The target is a DNA binding domain-containing protein of the excisionase family, from bacteria.

Target sequence: MEQYTVEQAAAVLGLHVKTVRNYVRDGRLPAVRVGKRYRIAKDDLAALAGMPPDEAIAPRRAEVSCIVQVDGLSRPELDRVSTMVLGALSGRPSGLRVEFVYDEERAHLKIIVLGGLEESAQVLRVIDALVKE

Starting minibinder: SLRARAPGVEFEYDPERGIHVIRIKPGELWRSVMRAAGNDNLPPAEKGRLMMARALEVRRRFQALQ

All structures here are predicted, and every effect on binding is computed from those models rather than measured.

## Step 1: R59K

The binder with R to K at position 59 should bind far less avidly than its parent, the starting design. In the binder's second helix, R59 hydrogen bonds to target T83, whereas lysine makes a salt bridge with target D79. Binder P26 also loses contact with target S94. Positive charge alone seems insufficient, perhaps because lysine lacks arginine's reach and hydrogen bonding geometry.

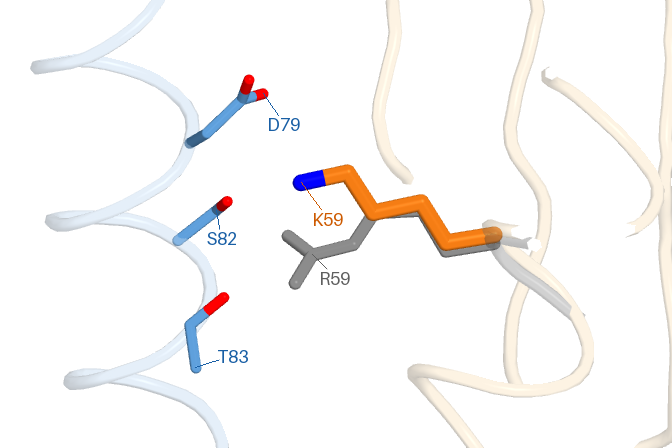
R to K at position 59 near target D79, S82 and T83, with the old side chain gray, the new one orange and target residues blue. Here and below, any dashes link polar atoms that lie close in one sampled model; only those that persist from model to model count as bonds in the text.

## Step 2: I19A

With I to A at position 19, predicted binding is much weaker than the parent's. I19, on the binder's third strand, only grazes target V101 and Y102, yet the variant cannot be placed reliably on the target. Those light contacts do not explain so large a loss.

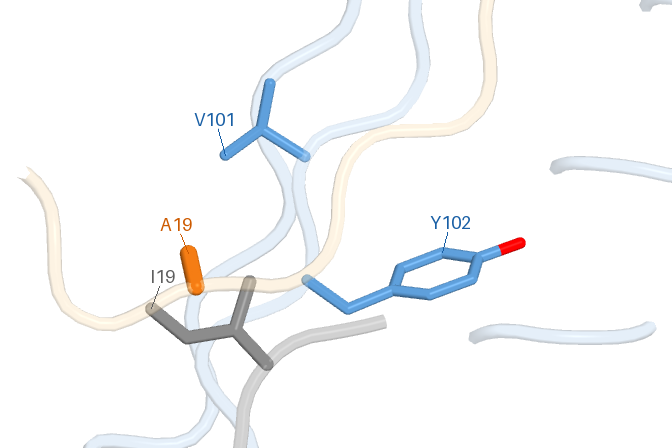
I to A at position 19, beside target V101 and Y102.

## Step 3: P26F

If P to F is applied at position 26, binding is expected to drop sharply. P26 begins the binder's first helix and rests against target L89, S94 and L96. Phenylalanine yields no dependable complex, possibly because its ring is too bulky or the backbone needs proline's rigidity.

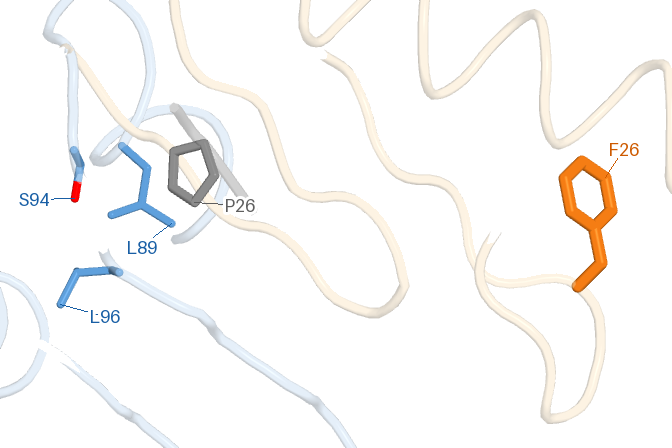
P to F at position 26, overlaid on the parent's pose with target L89, S94 and L96.

## Step 4: H20L

Following H to L at position 20, the binder is predicted to bind about as strongly as before. This third-strand residue gives up side-chain hydrogen bonds to target R75 and E104, but leucine packs against target R75 and L78 and keeps the backbone bond to Y102. Binder V21 also reaches target V101, and binder Q66 bonds to target R75. The gains and losses appear to cancel, and histidine stays.

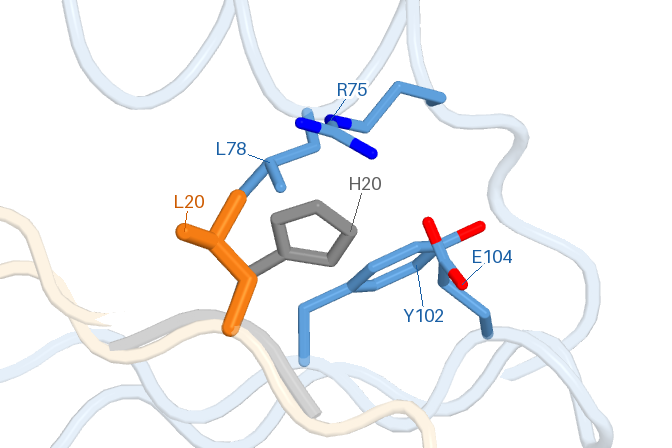
H to L at position 20, among target R75, L78, Y102 and E104.

## Step 5: P26Y

Predicted affinity after P to Y at position 26 stands far below the parent's. Where proline fits against target L89, S94 and L96, tyrosine leaves the binding mode uncertain. Both aromatics fare alike, suggesting that bulk or the loss of proline matters more than the hydroxyl.

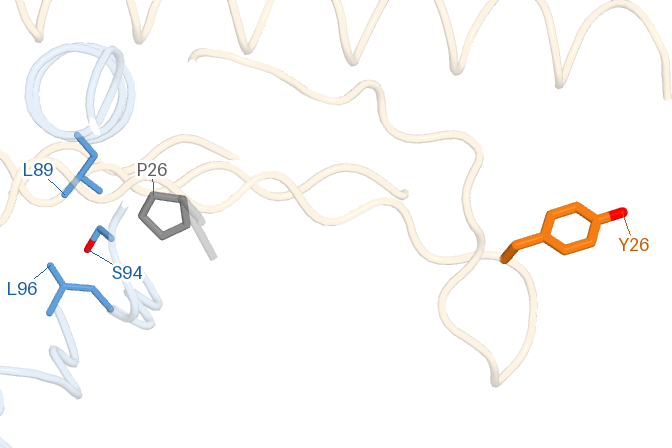
P to Y at position 26, overlaid on the parent's pose with target L89, S94 and L96.

## Step 6: M51L

The binder with M to L at position 51 should bind less avidly than the parent. M51 reaches from the second helix to target loop residue S90, while leucine finds no lasting contact, probably because it is shorter and branched. The hydrogen bond from binder Y13 to target E104 also disappears.

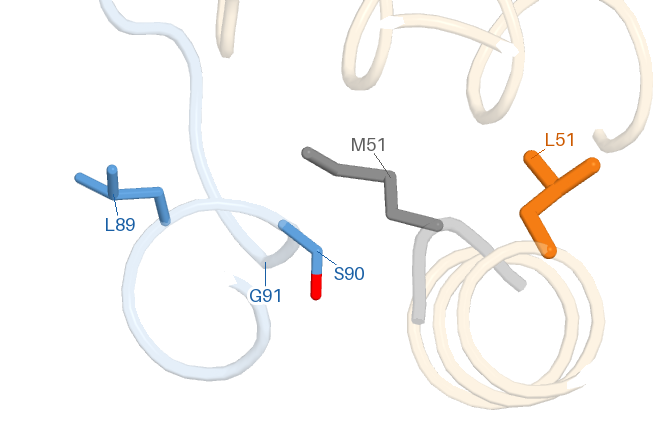
M to L at position 51, near target L89, S90 and G91.

## Step 7: R59A

With R to A at position 59, modelled binding is far weaker than the parent's. Alanine cannot supply the hydrogen bond to target T83, and the binder shifts. It picks up contacts with target V101, S90 and L86, but binder Y13 loses its bond to target E104 and binder H20 lets go of target R75. Both replacements of R59 lose the T83 bond, which suggests it is an anchor.

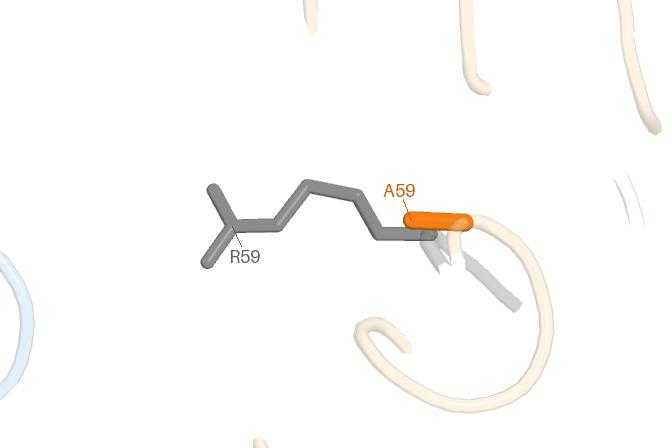
R to A at position 59, with the parent overlaid on the new pose and no target residue near enough to draw.

## Step 8: I22N

If I to N is applied at position 22, binding is predicted to fall steeply. On the third strand, I22 meets target F100 through both backbone hydrogen bonding and side-chain packing. Asparagine makes those contacts with target Y102 instead, in a different binding arrangement. A polar amide probably suits the hydrophobic surface around F100 poorly.

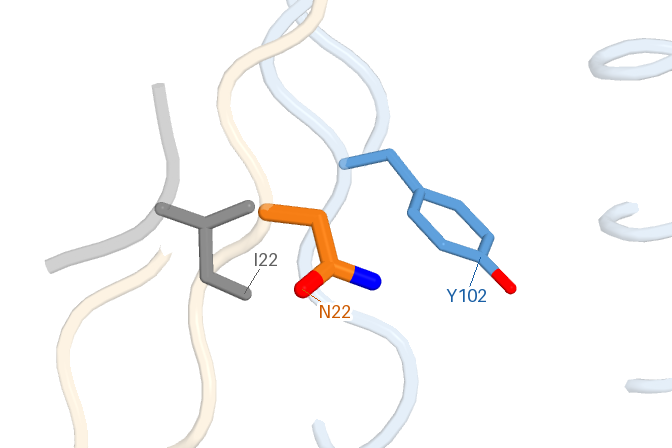
I to N at position 22 beside target Y102, with the parent overlaid on the new pose.

## Step 9: I24L

Following I to L at position 24, the binder is predicted to bind more strongly. This third-strand residue keeps its backbone bond to target V98 and its packing against L86, and now also touches F100. Binder I22 gains target L78, although binder P26 loses target S94 and L96, and binder A55 loses target L86. Moving the branch one carbon outward may fill the space between the target's helix and strand better. This variant becomes the parent.

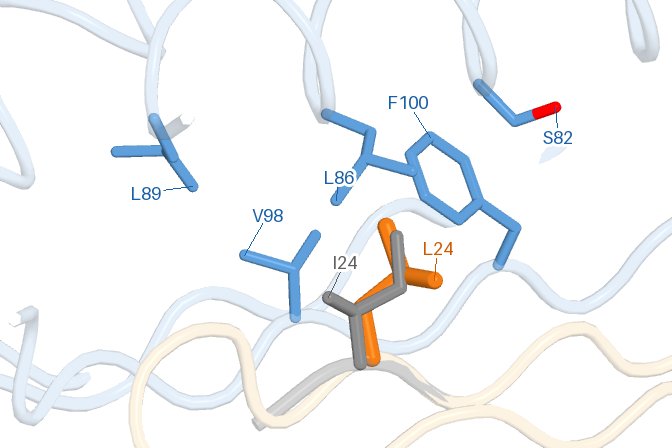
I to L at position 24, among target S82, L86, L89, V98 and F100.

## Step 10: G48L

Computed affinity after G to L at position 48 stands below that of the new parent. G48, in the second helix, only brushes target S90 and G91, while leucine packs against target G87 and S90. The added contact does not pay, perhaps because a large side chain crowds a close approach between the chains.

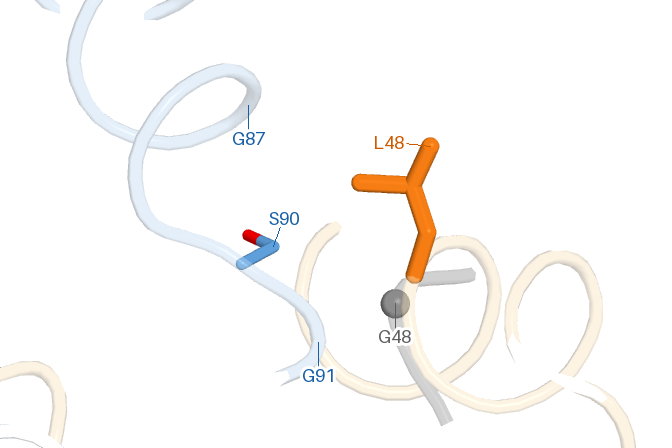
G to L at position 48, facing target G87, S90 and G91.

## Step 11: H20L

The binder with H to L at position 20, now alongside L24, should bind about as avidly as the parent. Leucine again trades hydrogen bonds with target R75 and E104 for hydrophobic contact with L78, while backbone pairing with Y102 persists. Either chemistry seems acceptable, and the parent keeps H20.

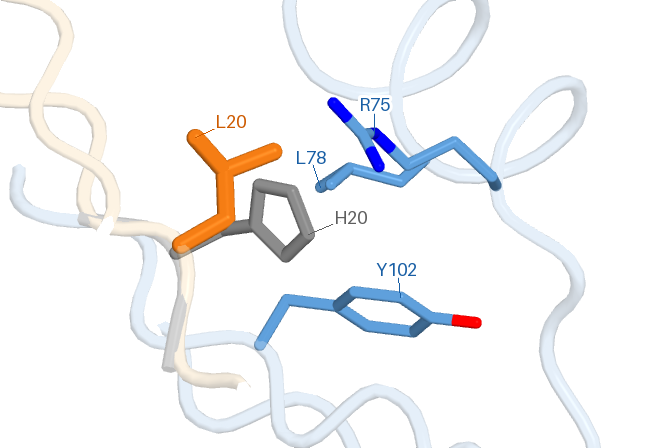
H to L at position 20 near target R75, L78 and Y102, with the parent overlaid on the new pose.

## Step 12: G27A

With G to A at position 27, predicted binding is about the same as the parent's. This first-helix position bonds to target S94 through its backbone, which alanine does too, and binder A55 regains target L86. The methyl group appears tolerated but is not carried forward.

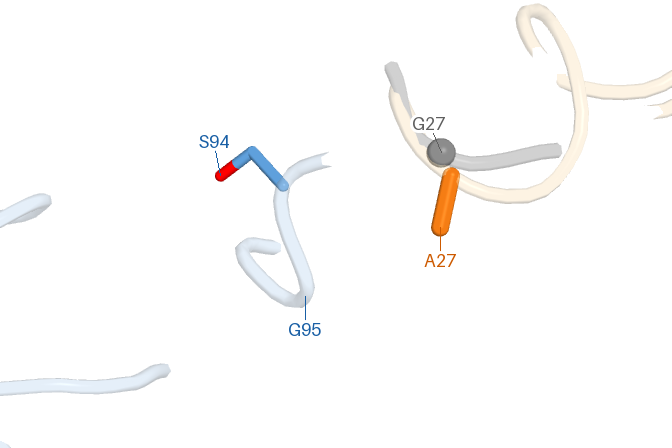
G to A at position 27, beside target S94 and G95.

## Step 13: V21A

If V to A is applied at position 21, binding is expected to go down a long way. V21 lies against target E99, and the alanine variant has no trustworthy placement. As at position 19, a beta-branched residue may help hold the third strand in shape for pairing.

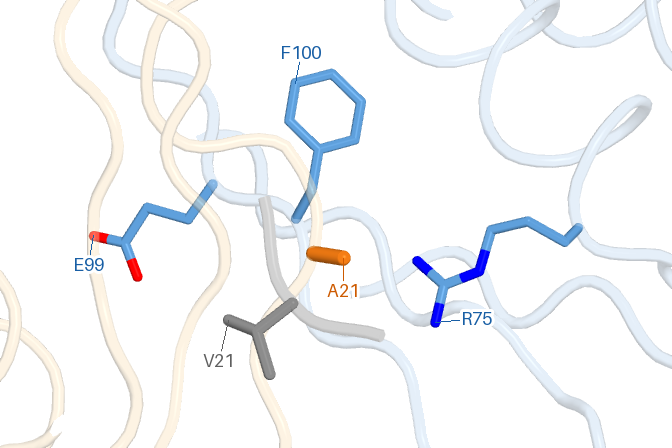
V to A at position 21, near target R75, E99 and F100.

## Step 14: M52I

Following M to I at position 52, the binder should bind about as strongly as before. From the second helix, methionine touches target L86, while isoleucine touches neighbouring G87. One nonpolar contact apparently stands in for another, and M52 is retained.

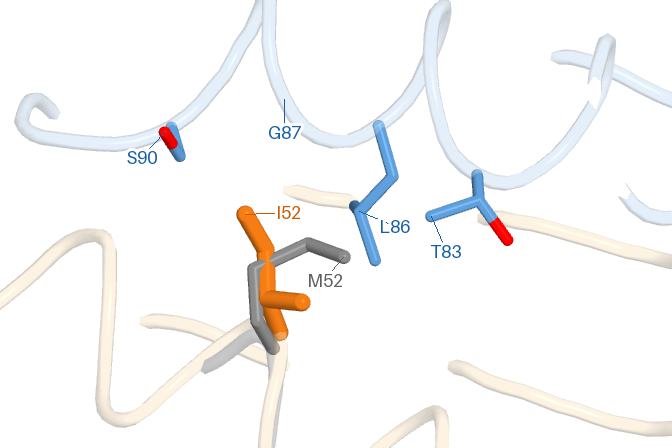
M to I at position 52, facing target T83, L86, G87 and S90.

## Step 15: I22F

Modelled affinity after I to F at position 22 stands far below the parent's. Phenylalanine keeps the backbone bond and packing with target F100 but loses L78, and the binder shifts. Binder V21 and M52 find new contacts, while the Y13 bond to target E104 and the packing of H20 against target R75 and V21 against target E99 are lost. Taken with asparagine, this suggests the site needs a hydrophobic side chain of moderate size.

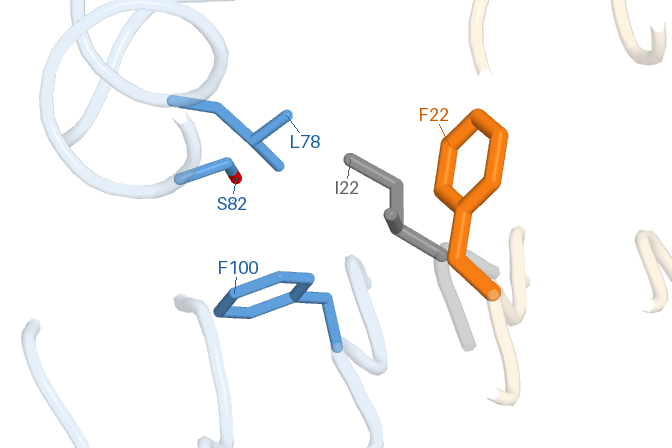
I to F at position 22, among target L78, S82 and F100.

## Step 16: A55F

The binder with A to F at position 55 should bind more avidly than the parent. A55, in the second helix, scarcely reaches target L86. Phenylalanine spreads across target S82, T83 and L86, and binder M52 gains contact with target T83. The ring likely fills room that alanine leaves between the helices. This substitution joins L24 in the parent.

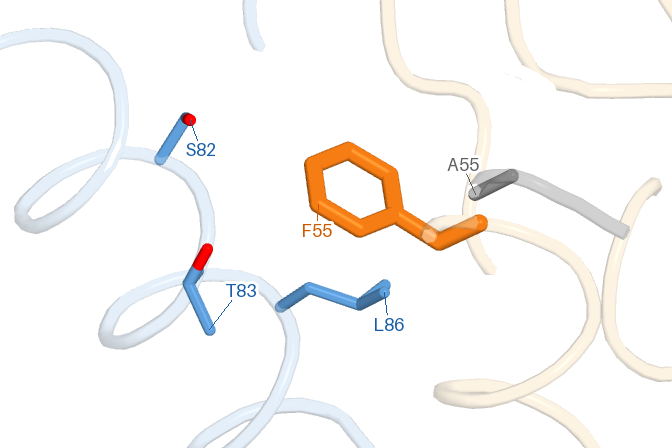
A to F at position 55, against target S82, T83 and L86.

## Step 17: R35S

With R to S at position 35, predicted binding is much weaker than the parent's. R35, in the first helix, has no persistent target contact, yet serine leaves the complex without a reliable arrangement. The contacts do not account for this, though an effect on the binder's own fold is possible.

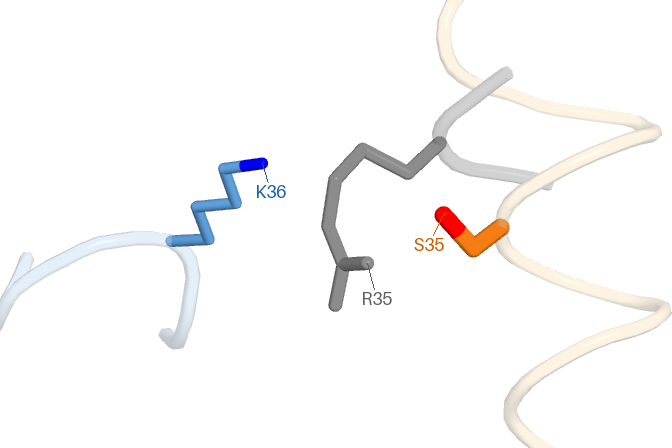
R to S at position 35, overlaid on the parent's pose with target K36.

## Step 18: K25D

If K to D is applied at position 25, binding is predicted to stay roughly flat. Binder loop residue K25 lies against target R97, putting like charges close together. Aspartate keeps the contact and forms a salt bridge, but the cost of stripping water from the charges may offset the attraction. The substitution is not kept.

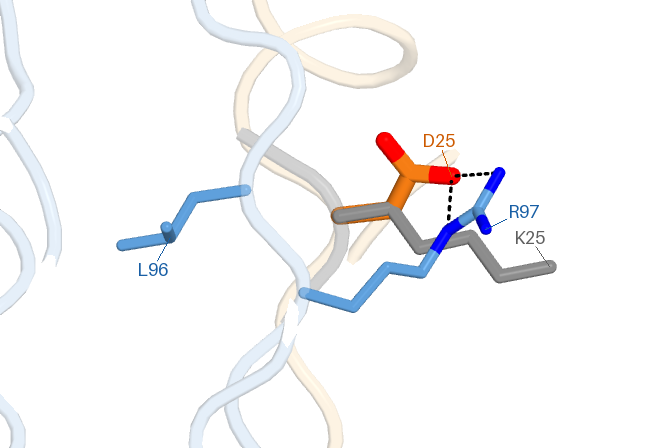
K to D at position 25, beside target L96 and R97.

## The resulting design and what the target favors

The best design carries I to L at position 24 and A to F at position 55. It is predicted to bind far better than the start, with a confidently modelled interface.

Final sequence: SLRARAPGVEFEYDPERGIHVIRLKPGELWRSVMRAAGNDNLPPAEKGRLMMARFLEVRRRFQALQ

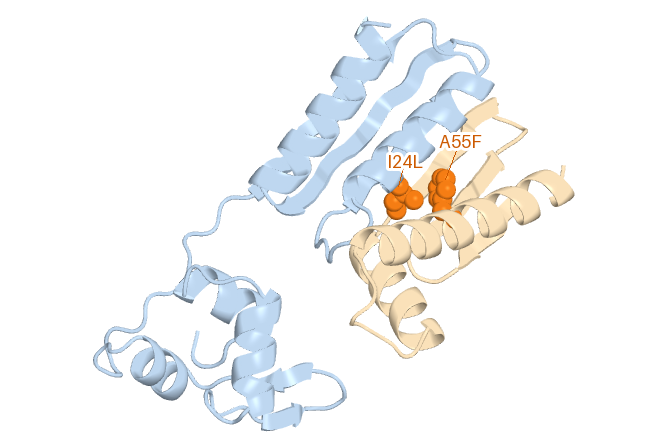
The whole final complex, with the target pale blue, the binder pale orange and the substituted side chains L24 and F55 as orange spheres.

The predictions favor a binder strand that pairs with the target's strand, using the backbones of binder positions 18, 20, 22 and 24 against target E104, Y102, F100 and V98. Its preferred side chains are aliphatic: isoleucine at 19 and 22, valine at 21 and leucine at 24. Along the target's helix and the following loop, the models favor an aromatic ring at binder position 55, methionine at 51 and arginine at 59, which bonds to target T83 and the D79 backbone. Binder Y13, R23 and W30 also contact target E104, E99 and the G91 to P93 loop respectively, though no substitution tests them.

Binder positions 20, 25, 27 and 52 accept the alternatives tried with little predicted change. The models disfavor aromatics at 22 or 26, asparagine at 22, leucine at 48 or 51, alanine at 19 or 21, and the tested replacements of R35 and R59. Added bulk is favored only where there appears to be room for it, as at position 55.